# Reading a nanobody interface on a Paenibacillus acyltransferase

The surface in question lies near the end of the target's chain, where helices meet several nearby loops. It is rich in glutamates, so much of it is negatively charged. Between those charges sit greasy side chains (leucine, valine, methionine and a tryptophan) and a glutamine that can form hydrogen bonds. A binder here has to satisfy both characters at once.

The target is an acyltransferase from Paenibacillus, and the chain shown may be only one domain of it. The binder is a nanobody, a single antibody domain that reaches its target mainly through three variable loops.

Target sequence: MSGKITLGSYIHVAAYSALYGGDQGIFIEDFANISSRVSIYSISDDYSGETMTNPMVPEKYKHVTSEPIRIEKHSLIGSGSIVMPGVTIREGSSFGAFSFIKNDSNEWSINAGIPSKELKKRSMQALVLEQKWLEERGGLE

Starting binder sequence: QVQLQESGGGLVQAGGSLRLSCAASGSFSRILSMGWYRQAPGKQREFVAISRSDLSYYAGSVKGRFTISRDNAKNTVYLQMNSLEPEDTAVYYCNVLDEYNAYWGQGTQVTVSA

The predicted pose of the binder on its target:
């Protein structure tokens, strides 16, 4: 993990995942689940050839994209997936393994592919189960 | 402070229809969802339907028969209940979630006679 990273509650980040927050940050909300070998880039070099790249070059010769990434509540990112700068992974959206995620997702959607695309709507039952679980915890107190 | 006013309950014959309303007033932060739960005598409160953003989600037992809708300008959620069955007899509770809290209505009785 490097740069600005903000985490909510009940978040899982599995082994070999890399989070590059930069100065704009990666923001992960409650119950998000990041599987293994996921790479999340809030910062990226210029691949166009219009400017220079790499950390050994002075900033005045580079145009590094730095945009915040938001991973909203109950989202699920499958193993080996890549998230690009400026993406909002909307609430409840899930991504199959090895997804290339360069655009915002729709809420409560099932997504996959290179680049990722919505396949169908995802059940919102997780919200109902969360409320039940939180009530049971309050009842035990 | 927040007030939830439910209406539309009553007695109906099986196969009939009812429309429940719940108007939310007071000082809410941003409303995230509005929905309906129900509780039959001697049973646990169970989920019926939720409206969140522009999506709707239903319990399996009511899907296809019940329709949730809401009027964001009036902070009001509706439940259209069609093809009612005796098993739908319960107290129906409005549920509102804002950014910080969950709010519950007083409940409205729905009774479905055979």
């Amino acid at each position: 993990m490097s740069g600005k990273i903000t985490l909510g509650s009940y978040i899982h980040v599995a082994a070999y995942s890399a989070l590059y927050g930069g100065d704009q940050g990666i923001f992960i909300e409650d119950f998000a689940n990041i599987s293994s070998r996921v790479s999340i880039y809030s910062i990226s070099d210029d691949y166009s050839g219009e400017t220079m790249t790499n950390p050994m070059v002075p900033e005045k010769y580079k145009h590094v994209t730095s945009e915040p990434i938001r991973i909203e509540k109950h989202s699920l990112i499958g193993s080996g997936s890549i998230v690009m700068p400026g993406v909002t992974i909307r609430e409840g959206s899930s991504f199959g393994a090895f997804s290339f995620i360069k655009n915002d997702s729709n809420e409560w959607s099932i997504n996959a592919g290179i680049p990722s695309k919505e396949l169908k709507k995802r059940s919102m039952q997780a919200l109902v189960l969360e409320q039940k679980w939180l009530e049971e915890r309050g009842g035990l107190e | 402070q927040v007030q939830l006013q439910e209406s539309g309950g009553g007695l109906v014959q099986a196969g009939g229809s009812l429309r429940l309303s719940c108007a939310a007033s007071g000082s809410f932060s941003r409303i995230l969802s509005m929905g309906w739960y129900r509780q039959a005598p001697g049973k646990q409160r169970e989920f019926v339907a939720i409206s969140r953003s522009d999506l709707s989600y239903y319990a399996g037992s009511v899907k296809g028969r019940f329709t949730i809708s809401r009027d964001n300008a009036k902070n009001t959620v509706y439940l259209q209940m069609n093809s009612l069955e005796p098993e739908d007899t319960a107290v129906y509770y409005c549920n509102v979630l804002d950014e910080y809290n969950a709010y519950w209505g007083q409940g409205t009785q729905v009774t479905v006679s055979a």

Residues are numbered sequentially along each chain as shown, not by an antibody scheme. All the structures here, and every gain, loss or tie in binding, are computed, not measured in a laboratory.

In the starting model, the binder's second loop does much of the work. Arg52 forms a salt bridge with the target's Glu91, Leu55 rests on Trp108 and Met124, and Tyr57 lies over Met124, Gln125 and Val128. The binder's framework helps too: Arg45 pairs with Glu135, Tyr37 hydrogen-bonds to Gln131, and Phe47 sits against Val128.

## The second loop and the target's glutamates

Round 1 changes Ser53 to Arg. Ser53 sits in the binder's second loop, where it makes a hydrogen bond to the target's Glu107. The change is predicted to improve binding, and Arg53 enters the working design. In the new model it forms a salt bridge with Glu107 and lies against it. The likely reason is charge: a positive side chain should suit this negative neighborhood better than a small neutral one.

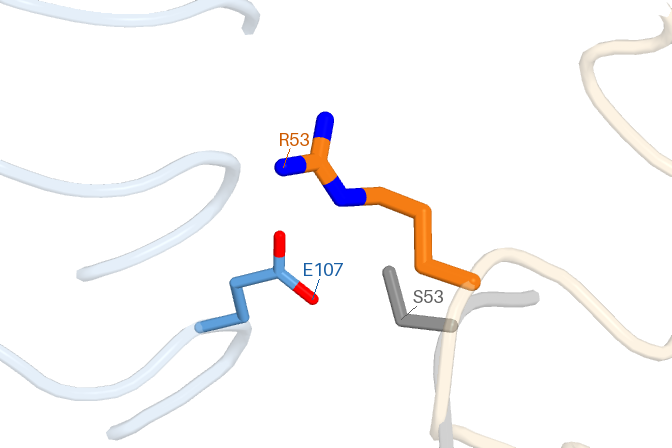
Ser53 to Arg beside the target's Glu107, with the old side chain in gray, the new one in orange and the target residue in blue. Each close-up shows one of several predicted models, with close polar atoms joined by dashes; some don't hold up in repeat predictions, and the text doesn't count them.

## The third loop beside the helix

Round 2 changes Ala102 to Leu. Ala102 is in the binder's third loop and only grazes the target's Gln131. Predicted affinity rises, so Leu102 is carried forward. Leucine now rests firmly on Gln131, probably because it is larger and covers more surface. Other contacts shift as well: the binder's Ser33 gains a hydrogen bond to Gln131, and Arg53 adds salt bridges with Glu72 and Glu91, while Leu97 loses its contact with Gln131.

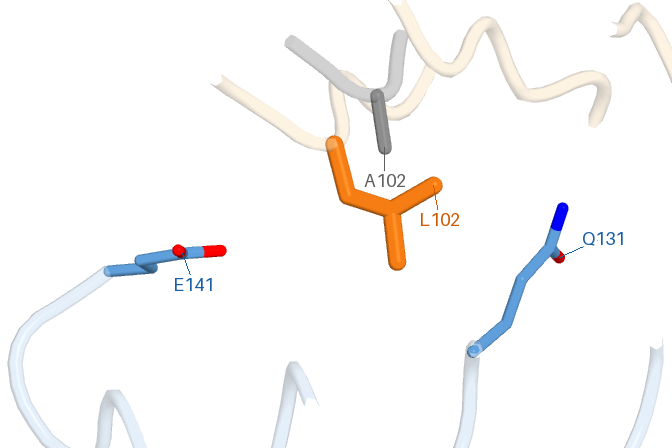
Ala102 to Leu, drawn with the target's Gln131 and Glu141.

## The second loop beside the tryptophan

Round 3 changes Leu55 to Val. Leu55, in the second loop, nestles against the target's Trp108 and Met124. Predicted affinity is far lower with valine, and the working design keeps its leucine. The model no longer settles on a definite placement for the binder, so there are no new contacts to read. Valine is greasy too but shorter, and may fill this spot less well.

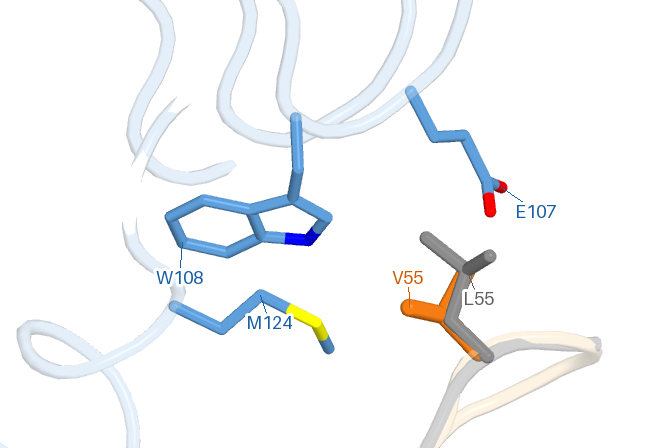
Leu55 to Val, laid onto the earlier design's pose, with the target's Glu107, Trp108 and Met124.

Round 4 changes Leu32 to Glu. Leu32 belongs to the first loop and has no steady contact with the target. Predicted binding is essentially unchanged, and the change is not adopted. Glu32 makes no steady contact either, which fits the flat result. Elsewhere, the binder's Leu97 picks up a contact with the target's Leu134.

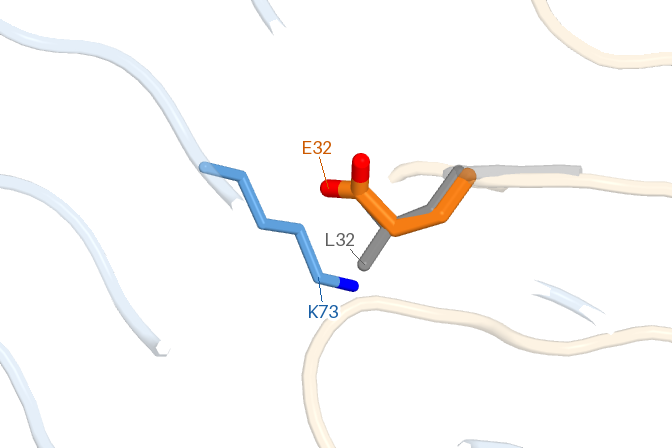
Leu32 to Glu, with the target's Lys73 drawn.

Round 5 returns to Leu55 and changes it to Arg, testing a long, charged side chain against Trp108 and Met124. This is predicted to impair binding, so leucine stays. Arg55 hydrogen-bonds to the backbone of Glu107 and lies along Glu107 and Met124, but it loses Trp108 and comes near the target's Lys121. Repulsion between those two positive charges may be part of the cost.

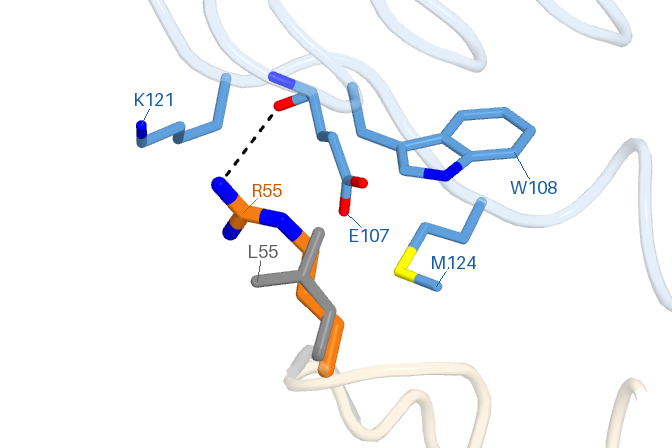
Leu55 to Arg, with the target's Glu107, Trp108, Lys121 and Met124.

## Across the three loops

Round 6 makes three changes together: Ser33 to Asn, Arg53 to Ser and Leu102 to Ala. In the working design, Ser33 hydrogen-bonds to the target's Gln131, Arg53 forms salt bridges with Glu72, Glu91 and Glu107, and Leu102 rests on Gln131. The combination is predicted to diminish binding by a large margin, and none of it is kept. Asn33 and Ala102 now only skim Gln131, Ser53 has little hold on Glu107, and the binder's Tyr37 loses its hydrogen bond to Gln131. Losing a positive charge and a greasy side chain together may explain the drop, but this round cannot divide the blame among the three.

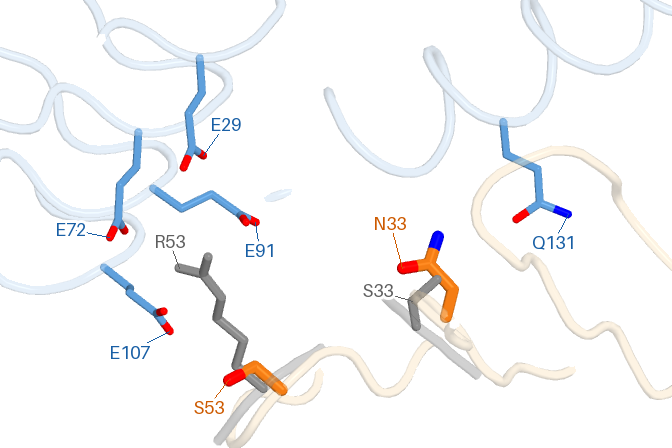
Arg53 to Ser and Ser33 to Asn, with the target's Glu29, Glu72, Glu91, Glu107 and Gln131.

Round 7 also combines three changes: Ile50 to Thr, Arg52 to Gly and Leu97 to Ile. Ile50 lightly touches the target's Leu127 and Gln131. Arg52 pairs with Glu91 and rests on Leu127, though it also sits near the positive Lys73. Leu97, in the third loop, has slight contact with Gln131 and Leu134. Predicted affinity falls steeply, and the working design stands. No definite placement emerges, so the new contacts are unknown. Glycine removes the charge that paired with Glu91, which is one plausible cause among several.

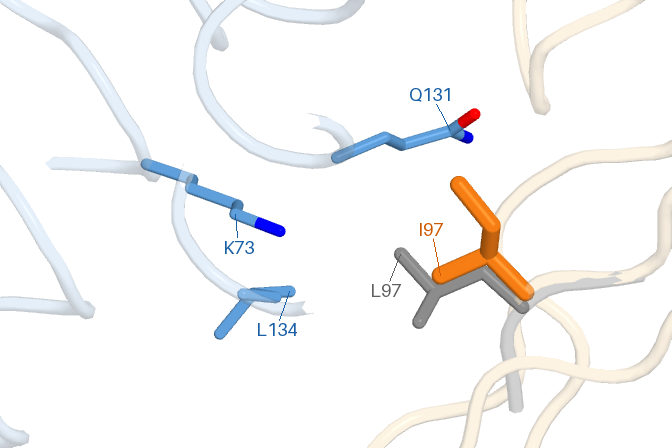
Leu97 to Ile, laid onto the earlier design's pose, with the target's Lys73, Gln131 and Leu134.

Round 8 takes one of those changes by itself: Ile50 to Thr, at the residue that grazes Leu127 and Gln131. Predicted binding is again greatly reduced, and isoleucine remains. The binder again has no settled placement in the model. Threonine is smaller and more polar, so it probably suits the greasy Leu127 less well. This one change is enough for a large predicted loss, while the separate effects of Gly52 and Ile97 stay unknown.

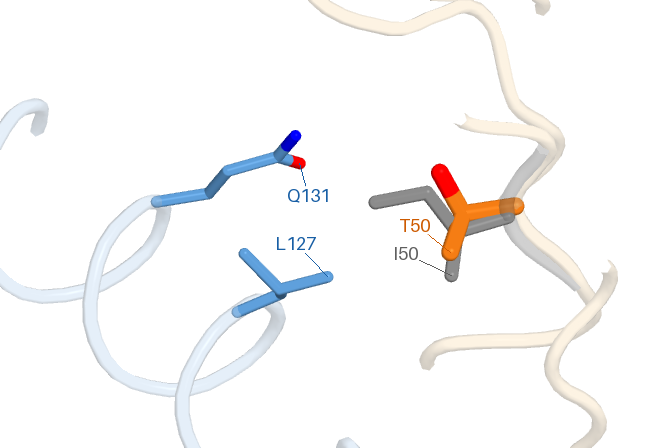
Ile50 to Thr, laid onto the earlier design's pose, with the target's Leu127 and Gln131.

## Between the third loop and the second

Round 9 changes Glu99 to Arg, reversing a charge in the third loop at a residue with no steady target contact. Predicted affinity is about the same, and the change is not carried forward. Arg99 finds no steady partner on the target either, so a neutral result is unsurprising.

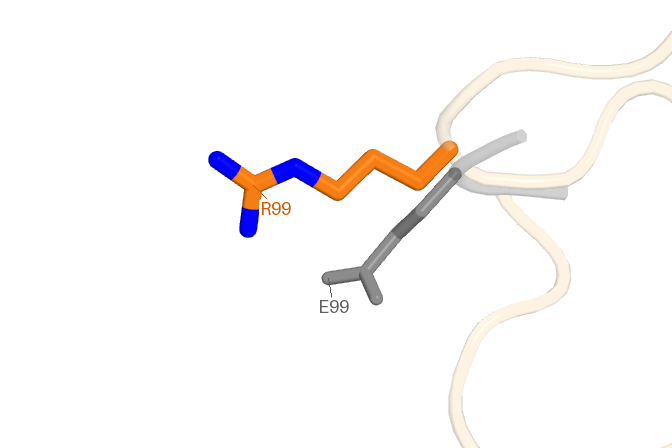
Glu99 to Arg, with no target residue close enough to be drawn.

Round 10 combines Arg53 to Lys, Asn95 to Tyr and Leu102 to Tyr. Arg53 holds the three glutamates, Asn95 hydrogen-bonds to the target's Gln131, and Leu102 rests on that same glutamine. The trio is predicted to impair binding severely, and the working design is unchanged. The model gives no definite placement. Two bulky tyrosines may be hard to fit around Gln131, but the round does not show which change matters most.

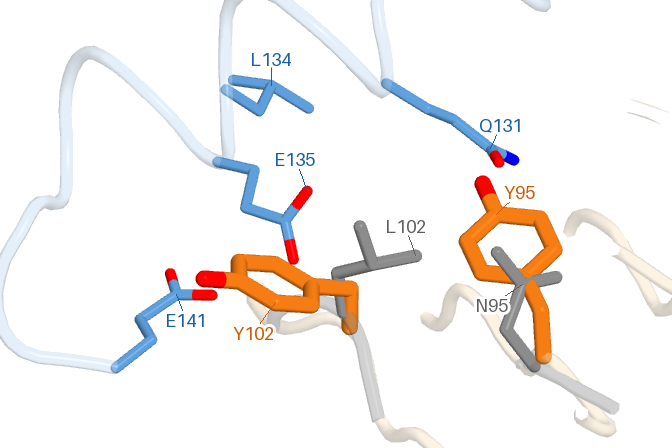
Leu102 to Tyr and Asn95 to Tyr, laid onto the earlier design's pose, with the target's Gln131, Leu134, Glu135 and Glu141.

Round 11 changes Leu55 to Tyr, placing an aromatic ring where leucine meets Trp108 and Met124. Predicted affinity is lower, and leucine is retained. Yet Tyr55 gains contacts: it hydrogen-bonds to Glu91 and Trp108 and lies against both of them, as well as Glu107 and Met124. Meanwhile the binder's Arg53 loses its salt bridge with Glu107, perhaps because the larger side chain crowds it.

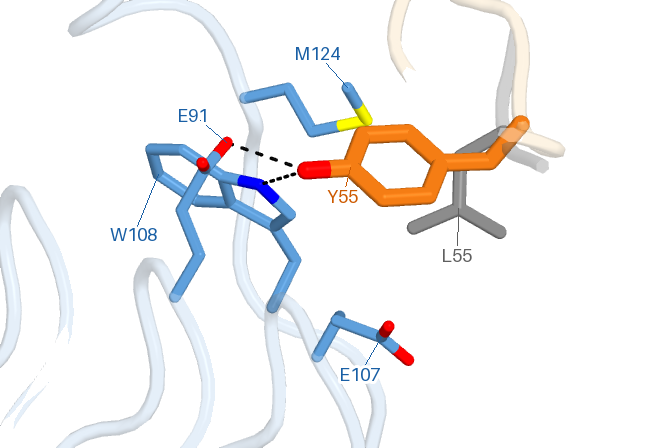
Leu55 to Tyr, with the target's Glu91, Glu107, Trp108 and Met124.

## The first and third loops along the helix

Round 12 combines Arg30 to Asn, Ser33 to Asn and Glu99 to Arg. Arg30 and Glu99 have no steady target contact, while Ser33 hydrogen-bonds to Gln131. Together the changes are predicted to boost binding, and all three join the working design. Asn33 keeps the bond to Gln131, and the residues at 30 and 99 still touch nothing steadily. The new contacts come from unchanged binder residues: Leu97 now rests on Gln131 and Leu134, and Tyr100 hydrogen-bonds to the target's Asp30. Glu99 to Arg was neutral alone, so the gain may owe more to the asparagines or to the combination, but the contacts do not settle it.

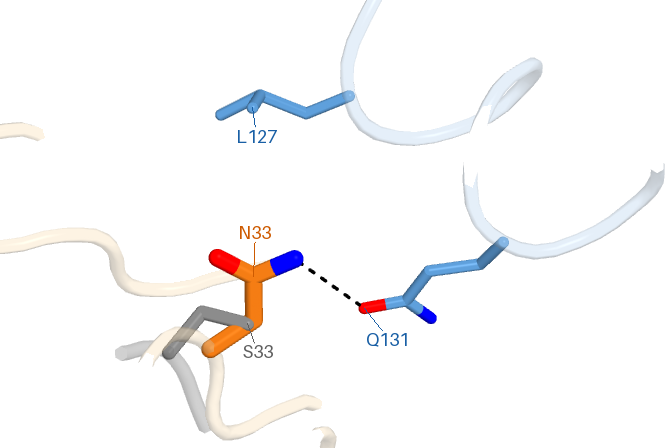
Ser33 to Asn, with the target's Leu127 and Gln131.

Round 13 changes Leu102 to Ala. In the updated working design, Leu102 lies against the target's Gln131, Leu134 and Glu135. Predicted binding is much reduced, and leucine stays. Ala102 barely reaches Gln131, and the hydrogen bonds from Asn33 and Tyr37 to that residue disappear, as does the salt bridge between Arg45 and Glu135. A new salt bridge from Arg99 to Asp30 does not make up for this. The smaller side chain probably leaves this part of the interface poorly filled.

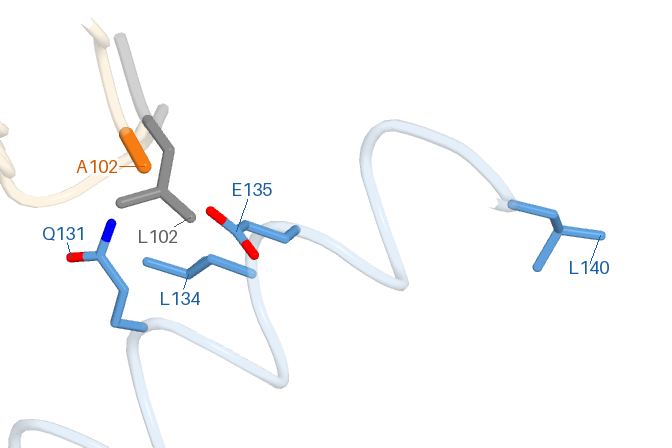
Leu102 to Ala, with the target's Gln131, Leu134, Glu135 and Leu140.

Round 14 changes Asp98 to Glu, keeping the negative charge but lengthening the side chain. Asp98 has no steady target contact. Even so, the change is predicted to diminish binding, and aspartate is kept. Glu98 touches nothing steadily, but its neighbors move: Asn95 loses its hydrogen bond to Gln131, Leu97 loses its contact there, and Leu55 trades Trp108 for Glu107. The extra length may disturb the loop's shape, though that is only an inference.

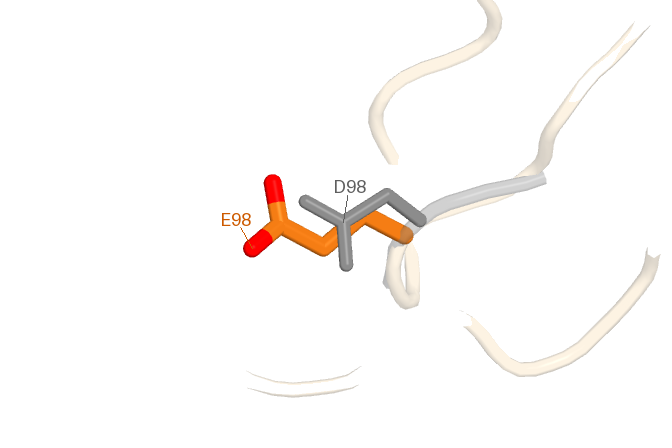
Asp98 to Glu, with no target residue close enough to be drawn.

## The second loop's positive charge

Round 15 changes Arg53 to Lys, at the residue that bridges Glu72, Glu91 and Glu107. Predicted binding is about level with the working design, so arginine stays. Lys53 keeps only the salt bridge with Glu91, while the binder's Tyr100 gains a hydrogen bond to Ser9 and a contact with Tyr10. Lysine carries the same positive charge, which may be why the swap costs so little.

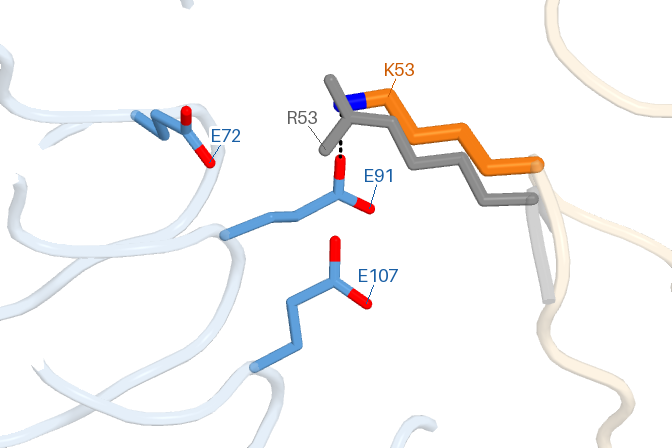
Arg53 to Lys, with the target's Glu72, Glu91 and Glu107.

## The finished interface

The best design is the one that emerged from round 12. It differs from the start by Arg30 to Asn, Ser33 to Asn, Ser53 to Arg, Glu99 to Arg and Ala102 to Leu, and its predicted affinity is far higher.

Final binder sequence: QVQLQESGGGLVQAGGSLRLSCAASGSFSNILNMGWYRQAPGKQREFVAISRRDLSYYAGSVKGRFTISRDNAKNTVYLQMNSLEPEDTAVYYCNVLDRYNLYWGQGTQVTVSA

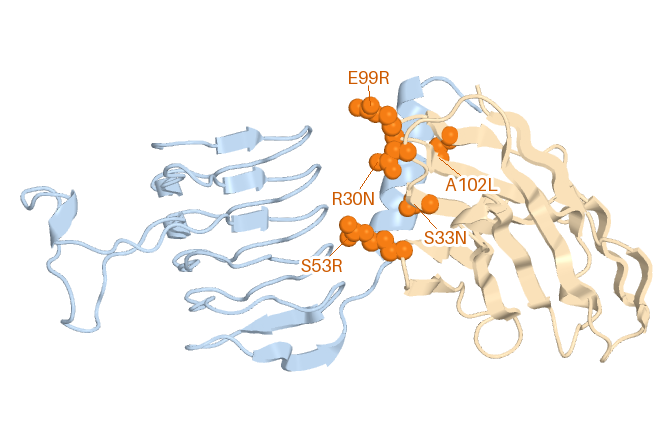
The whole final complex, with the target in pale blue, the binder in pale orange and the side chains that differ from the start as orange spheres.

## What this target wants from a binder

The predictions favor a positive side chain at position 53, facing Glu72, Glu91 and Glu107. Arginine improves on serine, and lysine performs about as well as arginine. Arg52 and Arg45 also pair with glutamates in the final model, but neither was tested by itself.

Position 55 favors leucine against Trp108 and Met124. Shorter valine, charged arginine and bulky tyrosine all lower predicted affinity, even where they add contacts. Position 50 favors isoleucine over threonine near Leu127.

Position 102 favors leucine beside Gln131, Leu134 and Glu135. Alanine is too small by these predictions, and tyrosine was tried only in a combination that did poorly. Around Gln131, polar partners such as Asn33, Asn95 and Tyr37 look useful, although Asn33 appeared in both a favorable and an unfavorable combination, so its own value is uncertain.

Not every position needs a contact. Positions 32 and 99 tolerate a change of charge, whereas position 98 favors aspartate over glutamate despite touching nothing steadily. The things to avoid are trimming the greasy side chains at 50, 55 and 102, placing positive charge near Lys121, and assuming that more contacts mean tighter predicted binding.